Nanobody design against a bacterial MoaD/ThiS family protein

The target is a bacterial MoaD/ThiS family protein: MVQVHFTAHLQRVAPENPIDGAGSTIREVLASVFAKTPGLKTYILDDQDRLRIHIAVFLDGEHLRGSDILSQPVKPDSELYILQALSGGDN

The starting nanobody, numbered sequentially along its chain, is: QVQLVESGGGLVQPGGSLRLSCAASGFTDDDYAMGWFRQDPGKEREFVAALFIKYDFPAYADSVKGRFTISRDNAKNTLYLQMNNPKPEDTAVYYCARARPLNLIIRPDEVDYWGQGTQVTVSS

A model of the two together, with the target as the first chain:
């Protein structure tokens, strides 16, 4: 099971932290977490199922960048960190 | 220019507490981490804790989890390390640092600015 960690700002909608997710990619893991945690998806993904611009993803400690983050493979013992930026406004 | 000024070091008893401060200036954005490293004589600097400023997200070395807390005064750009229940092995020079790391556990070679260090001594 992949452990999925959220920042304190997301913990208000995700009461269990870390939470276990299942899947072979980040997208699949997040989908399993969204099924357990109503309302979380809209904070992380936009209406086109892309990561929102203020969301950073760390996989096994590494900051992932680029347009294909969600398709990245995960290991069964991976740790996934989903962090929301505090920056002012929606820059 | 970026400047980091540590304070709050000193002598502390095991089981007591001590708070380190790092006043920071000269920053132009929030895409960095600030943190603390420590160093014993003859050893490499060791990661202790960091706060990823953009995300307000703390990371800790396993050796200090549950005992040390990192925090920041949002208004004053001052980083704190609260050291609770210190042990003799926590004795070291503590350095404030700024980095733009690729990883949650920050390596010393990812640090772009160091403070001058403050001595913490945990005695019996």
């Amino acid at each position: 099971m992949v452990q999925v960690h959220f920042t304190a700002h997301l913990q208000r909608v995700a009461p269990e932290n870390p939470i276990d997710g299942a899947g072979s990619t980040i997208r699949e893991v997040l989908a399993s977490v969204f099924a357990k945690t109503p309302g979380l998806k809209t904070y992380i993904l936009d209406d086109q199922d892309r990561l929102r611009i203020h969301i950073a993803v760390f996989l096994d400690g590494e900051h992932l960048r680029g347009s294909d983050i969600l398709s990245q493979p995960v290991k069964p013992d991976s740790e996934l960190y989903i962090l929301q930026a505090l920056s002012g406004g929606d820059n | 220019q970026v400047q980091l000024v540590e304070s709050g070091g000193g002598l502390v008893q095991p089981g007591g507490s001590l708070r380190l401060s790092c006043a920071a200036s000269g920053f132009t954005d929030d895409d960095y981490a600030m943190g603390w490293f420590r160093q014993d004589p003859g050893k490499e600097r060791e990661f202790v804790a960091a706060l990823f400023i953009k995300y307000d997200f703390p990371a800790y070395a396993d050796s200090v989890k549950g005992r040390f807390t990192i925090s920041r005064d949002n208004a004053k750009n001052t980083l704190y390390l609260q050291m609770n229940n210190p042990k003799p092995e926590d004795t070291a020079v503590y350095y404030c640092a700024r980095a733009r790391p690729l990883n949650l556990i920050i390596r010393p070679d990812e640090v772009d600015y160091w403070g001058q260090g403050t001595q913490v001594t945990v005695s019996s």

All structures and binding effects described here are inferred by computation, and none has been measured.

The first mutant, Y55R in the binder's CDR2, is a weaker predicted hit than the starting design, which remains the incumbent. Y55 lies against target A56, L83, Q84 and A85, whereas the arginine mutant cannot be placed on the target with confidence. A flexible, charged side chain is probably a poor substitute for a ring on this largely nonpolar patch.

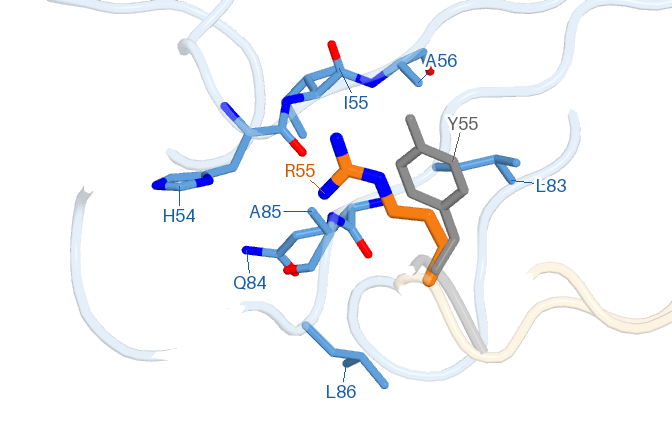
Y55R is laid onto the earlier design's pose, with the old side chain gray, the new one orange, and target residues including A56, L83, Q84 and A85 blue. Throughout, dashed lines are the polar contacts of just the one model drawn; the text goes by what most predictions agree on, which may be fewer bonds.

With F57S introduced in CDR2, the predicted affinity falls. F57 rests on target T7, Y81 and L83, and the serine mutant has no reliable binding mode. Serine is small and polar, so it likely leaves bare the surface that the phenyl ring covers.

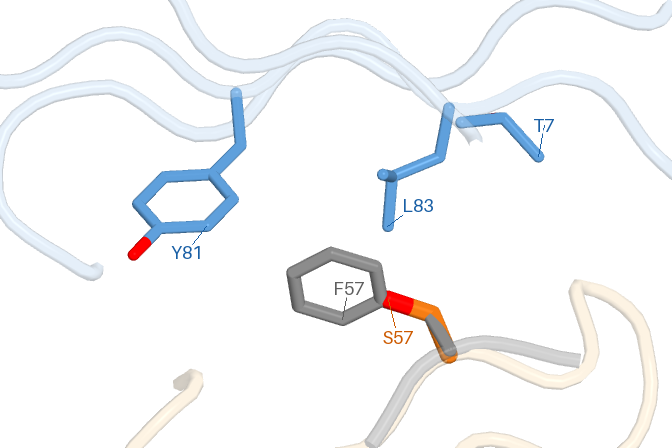
F57S is shown with target T7, Y81 and L83.

The complex bearing L102R in CDR3 is predicted to be about as tight as the incumbent's, and leucine stays. Both residues form a main-chain hydrogen bond with target H63, which does not require a particular side chain. Arginine also brings its positive charge near target R65, at no evident net cost.

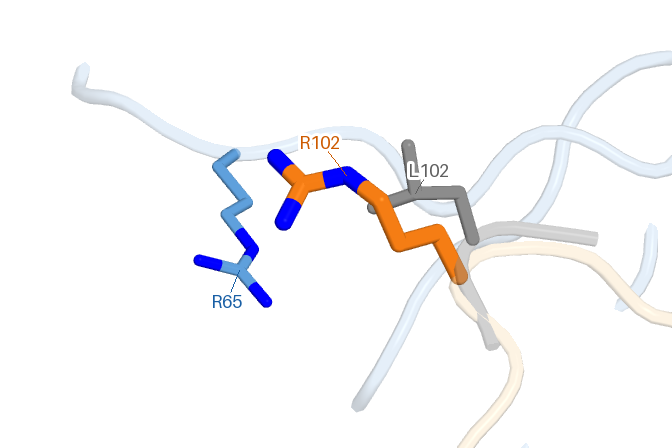
L102R is shown beside target R65.

L104E, also in CDR3, appears to compromise modelled binding. L104 nestles against target F58, G61 and Y81 while its backbone hydrogen-bonds to that of G61. With glutamate, the binder's placement becomes uncertain, plausibly because burying a carboxylate beside aromatic rings is costly.

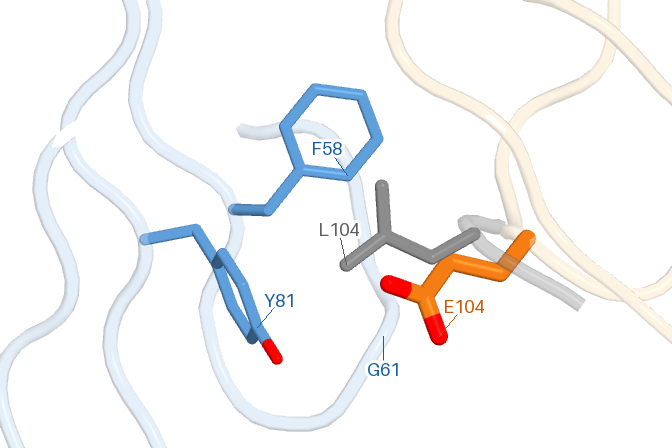
L104E is shown with target F58, G61 and Y81.

The predicted interaction suffers with Y55V. Tyrosine's contacts with target A56, L83, Q84 and A85 give way to a complex too uncertain to interpret. Valine is nonpolar but short, which suggests that this patch needs reach or a flat ring as well as hydrophobicity.

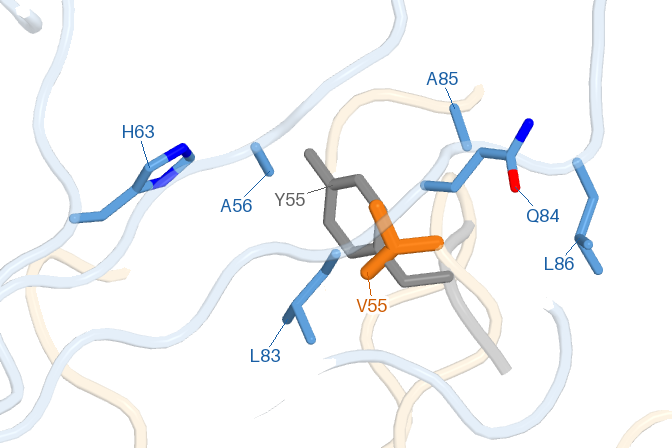
Y55V is shown among target residues including A56, L83, Q84 and A85.

The Y55P mutant is a weaker predicted hit than the incumbent. Again no dependable arrangement replaces the tyrosine's fit against target A56 and L83 through A85. Proline removes the ring and restricts the backbone, and either effect could unsettle CDR2.

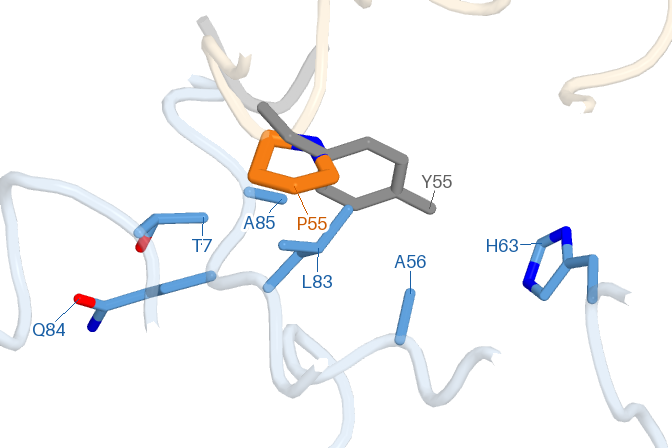
Y55P is laid onto the earlier design's pose near target A56, L83, Q84 and A85.

With L102T, the computed affinity holds steady, and the change is not adopted. Threonine keeps the backbone hydrogen bond to target H63. Like arginine, it suggests that this binder position tolerates polar side chains because its main chain makes the contact.

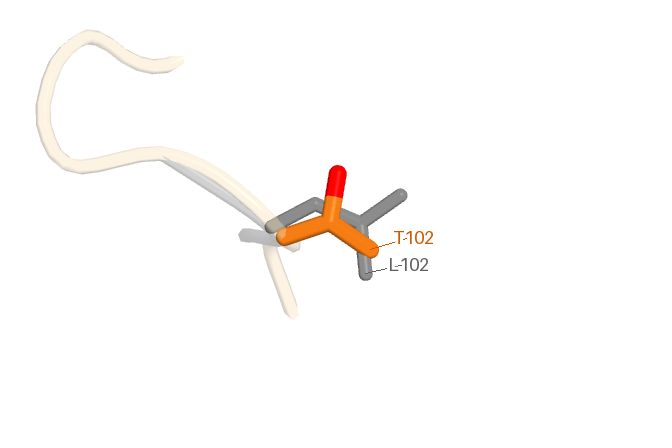
L102T is shown with no target residue close enough to draw.

The complex bearing K54R in CDR2 is expected to be little different from the incumbent's, so lysine stays. Either long, basic residue leans on target A85 and shares a backbone hydrogen bond with L86. Elsewhere, binder F57 loses contact with target T7, apparently with little consequence.

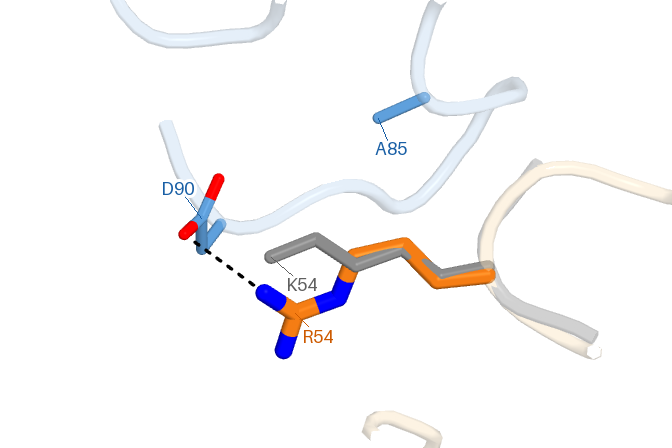
K54R is shown with target A85 and D90.

P101I in CDR3 appears to boost modelled binding, and this mutant becomes the incumbent. Proline has no consistent contact with the target, whereas isoleucine meets target F58 and hydrogen-bonds through its backbone to R65. The gain may come from covering more of the aromatic ring, from freeing the loop of proline's constraint, or from both.

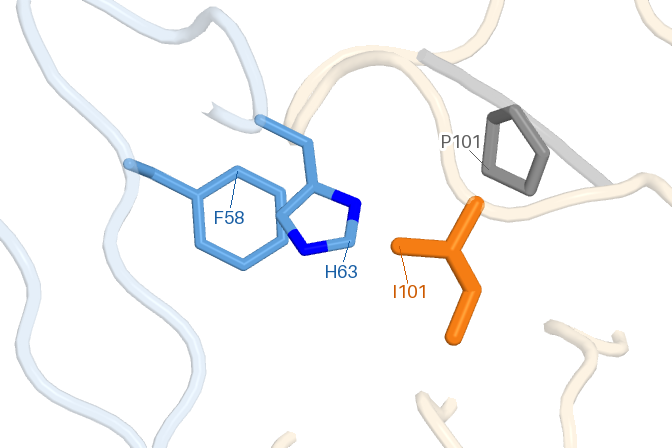
P101I is shown with target F58 and H63.

The predicted interaction is essentially unaffected by adding D30Y in CDR1, and the change is dropped. Aspartate only grazes target G89, and tyrosine finds no lasting partner, so this position seems peripheral. Binder F57 again parts from target T7 without a clear penalty.

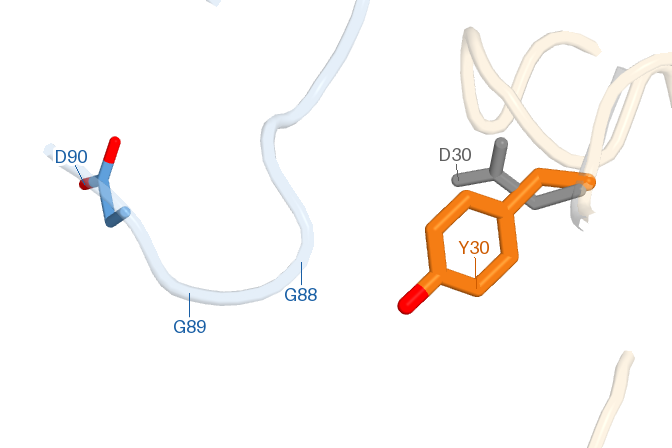
D30Y is shown near target G88, G89 and D90.

The binder with D56G in CDR2 is a stronger predicted hit and takes over as incumbent, carrying P101I with it. Aspartate sits against target L86, which glycine hardly reaches, so added contact does not explain the gain. Removing a charge from beside a nonpolar side chain may help, as may glycine's freedom to adopt unusual backbone angles.

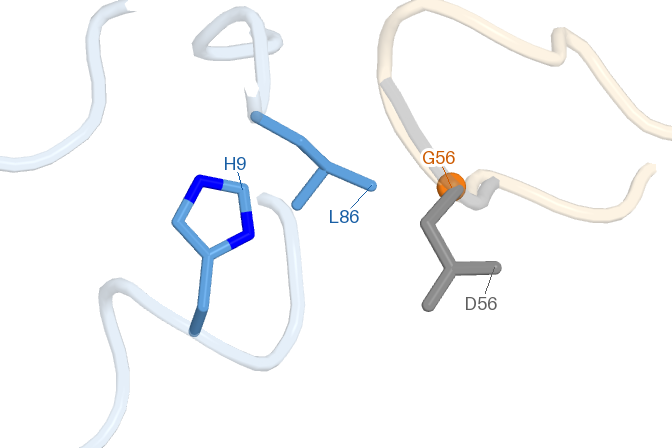
D56G is shown with target H9 and L86.

With Y55W introduced, the predicted affinity falls. Tryptophan retains tyrosine's contacts with target A56, L83, Q84 and A85 and even extends to F58, so the contacts alone do not account for the loss. The larger ring may fit less comfortably, or the tyrosine hydroxyl may matter. Together with arginine, valine and proline, it points to a site suited specifically to tyrosine.

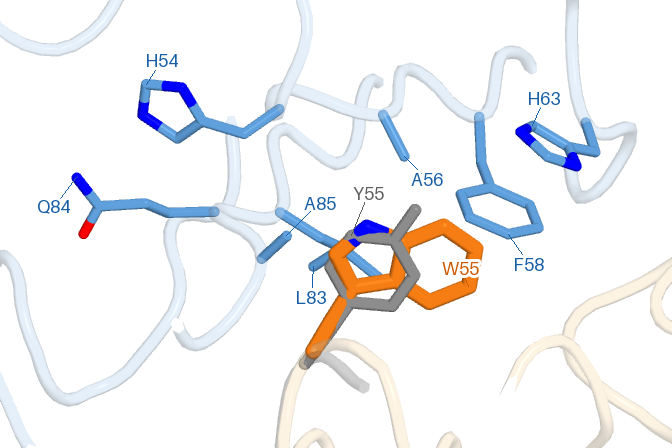
Y55W is shown among target residues including A56, F58, L83, Q84 and A85.

The complex bearing K54D is predicted to be far looser than the incumbent's. The backbone hydrogen bond to target L86 survives, but the packing against A85 is gone. Since arginine is tolerated here, the position probably needs a long side chain to reach A85, and reversing the charge may add to the penalty.

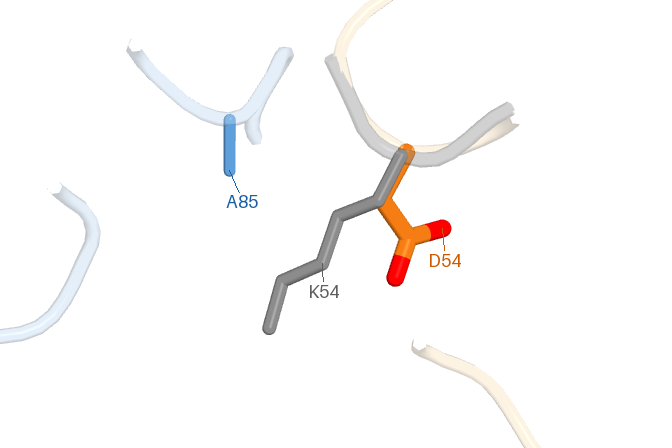
K54D is shown beside target A85.

L102V appears to strengthen modelled binding and joins P101I and D56G in the incumbent. Valine makes the same backbone hydrogen bond to target H63 as leucine, leaving no new contact to explain the result. Its branched shape may steady the loop, but similarly shaped threonine is neutral in the starting design, so nonpolar character or the intervening changes would also have to matter.

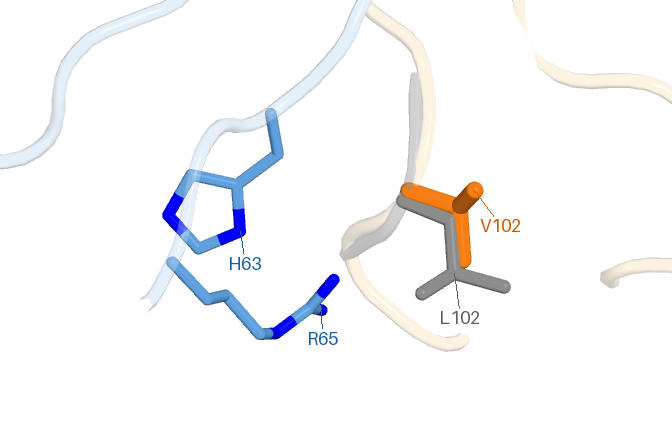
L102V is shown with target H63 and R65.

The predicted interaction benefits from N103R in CDR3, which is also carried forward. Asparagine merely brushes target F58, G61 and E62, while arginine lies along E62 and forms a salt bridge with it. Its length and positive charge likely turn a marginal contact into a useful one.

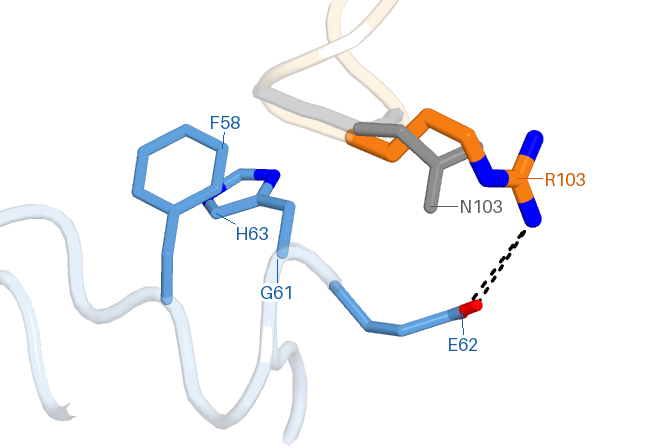
N103R is shown with target F58, G61, E62 and H63.

The I101Y mutant is a much weaker predicted hit than the incumbent. In the incumbent, I101 touches both F58 and H63 of the target. Tyrosine keeps the H63 contact and the backbone hydrogen bond to R65 but loses F58. As proline also lacks that contact, a compact aliphatic side chain fitted against F58 looks like the important feature.

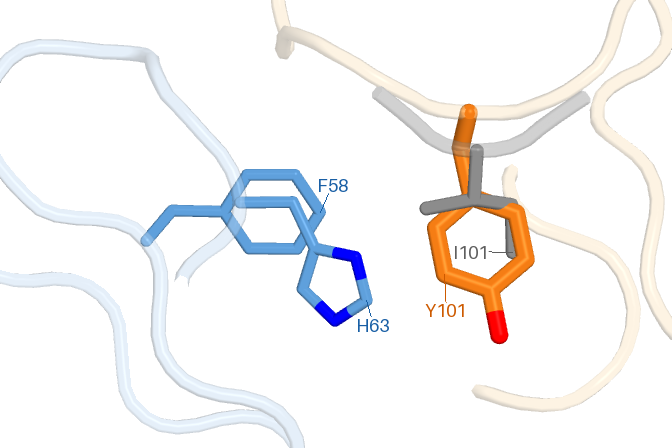
I101Y is shown with target F58 and H63.

The best design overall combines D56G, P101I, L102V and N103R. It is predicted to bind far better than the starting nanobody, and its interface is modelled with confidence.

Its sequence is: QVQLVESGGGLVQPGGSLRLSCAASGFTDDDYAMGWFRQDPGKEREFVAALFIKYGFPAYADSVKGRFTISRDNAKNTLYLQMNNPKPEDTAVYYCARARIVRLIIRPDEVDYWGQGTQVTVSS

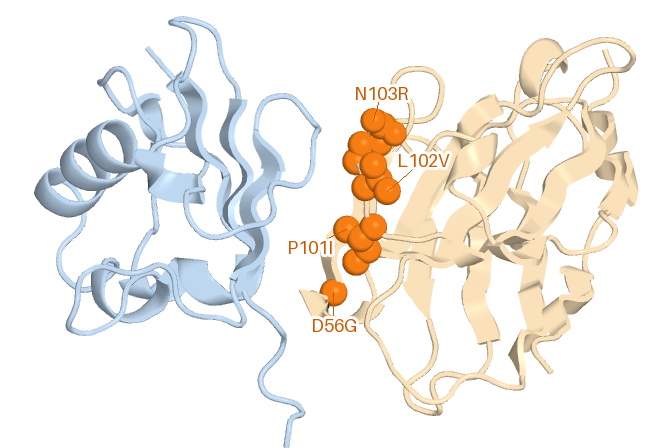
The whole final complex is shown with the target pale blue, the binder pale orange, and the side chains that differ from the start as orange spheres.

The predictions favor a binder that covers the target's nonpolar strand surface around A56, F58, Y81 and L83. In CDR2, that means tyrosine at 55, phenylalanine at 57, and a long, basic residue at 54, either lysine or arginine, against target A85. Glycine is preferred to aspartate at 56. Binder F52 also contacts target F58, although no mutant tests its contribution.

In CDR3, the predictions favor aliphatic side chains around target F58, namely isoleucine at 101 and leucine at 104, with arginine at 103 to pair with target E62. Position 102 is tolerant, and valine does best among the residues tried. Backbone hydrogen bonds from binder 54, 101, 102 and 104 to target L86, R65, H63 and G61, respectively, accompany this packing.

The choices to avoid, on these predictions, are charged or small polar residues in the nonpolar contacts at binder 55, 57 and 104, aspartate at 54, and short side chains or proline at 55. Extra bulk is no safer: tryptophan at 55 and especially tyrosine at 101 are expected to weaken binding, so fit appears to matter more than size.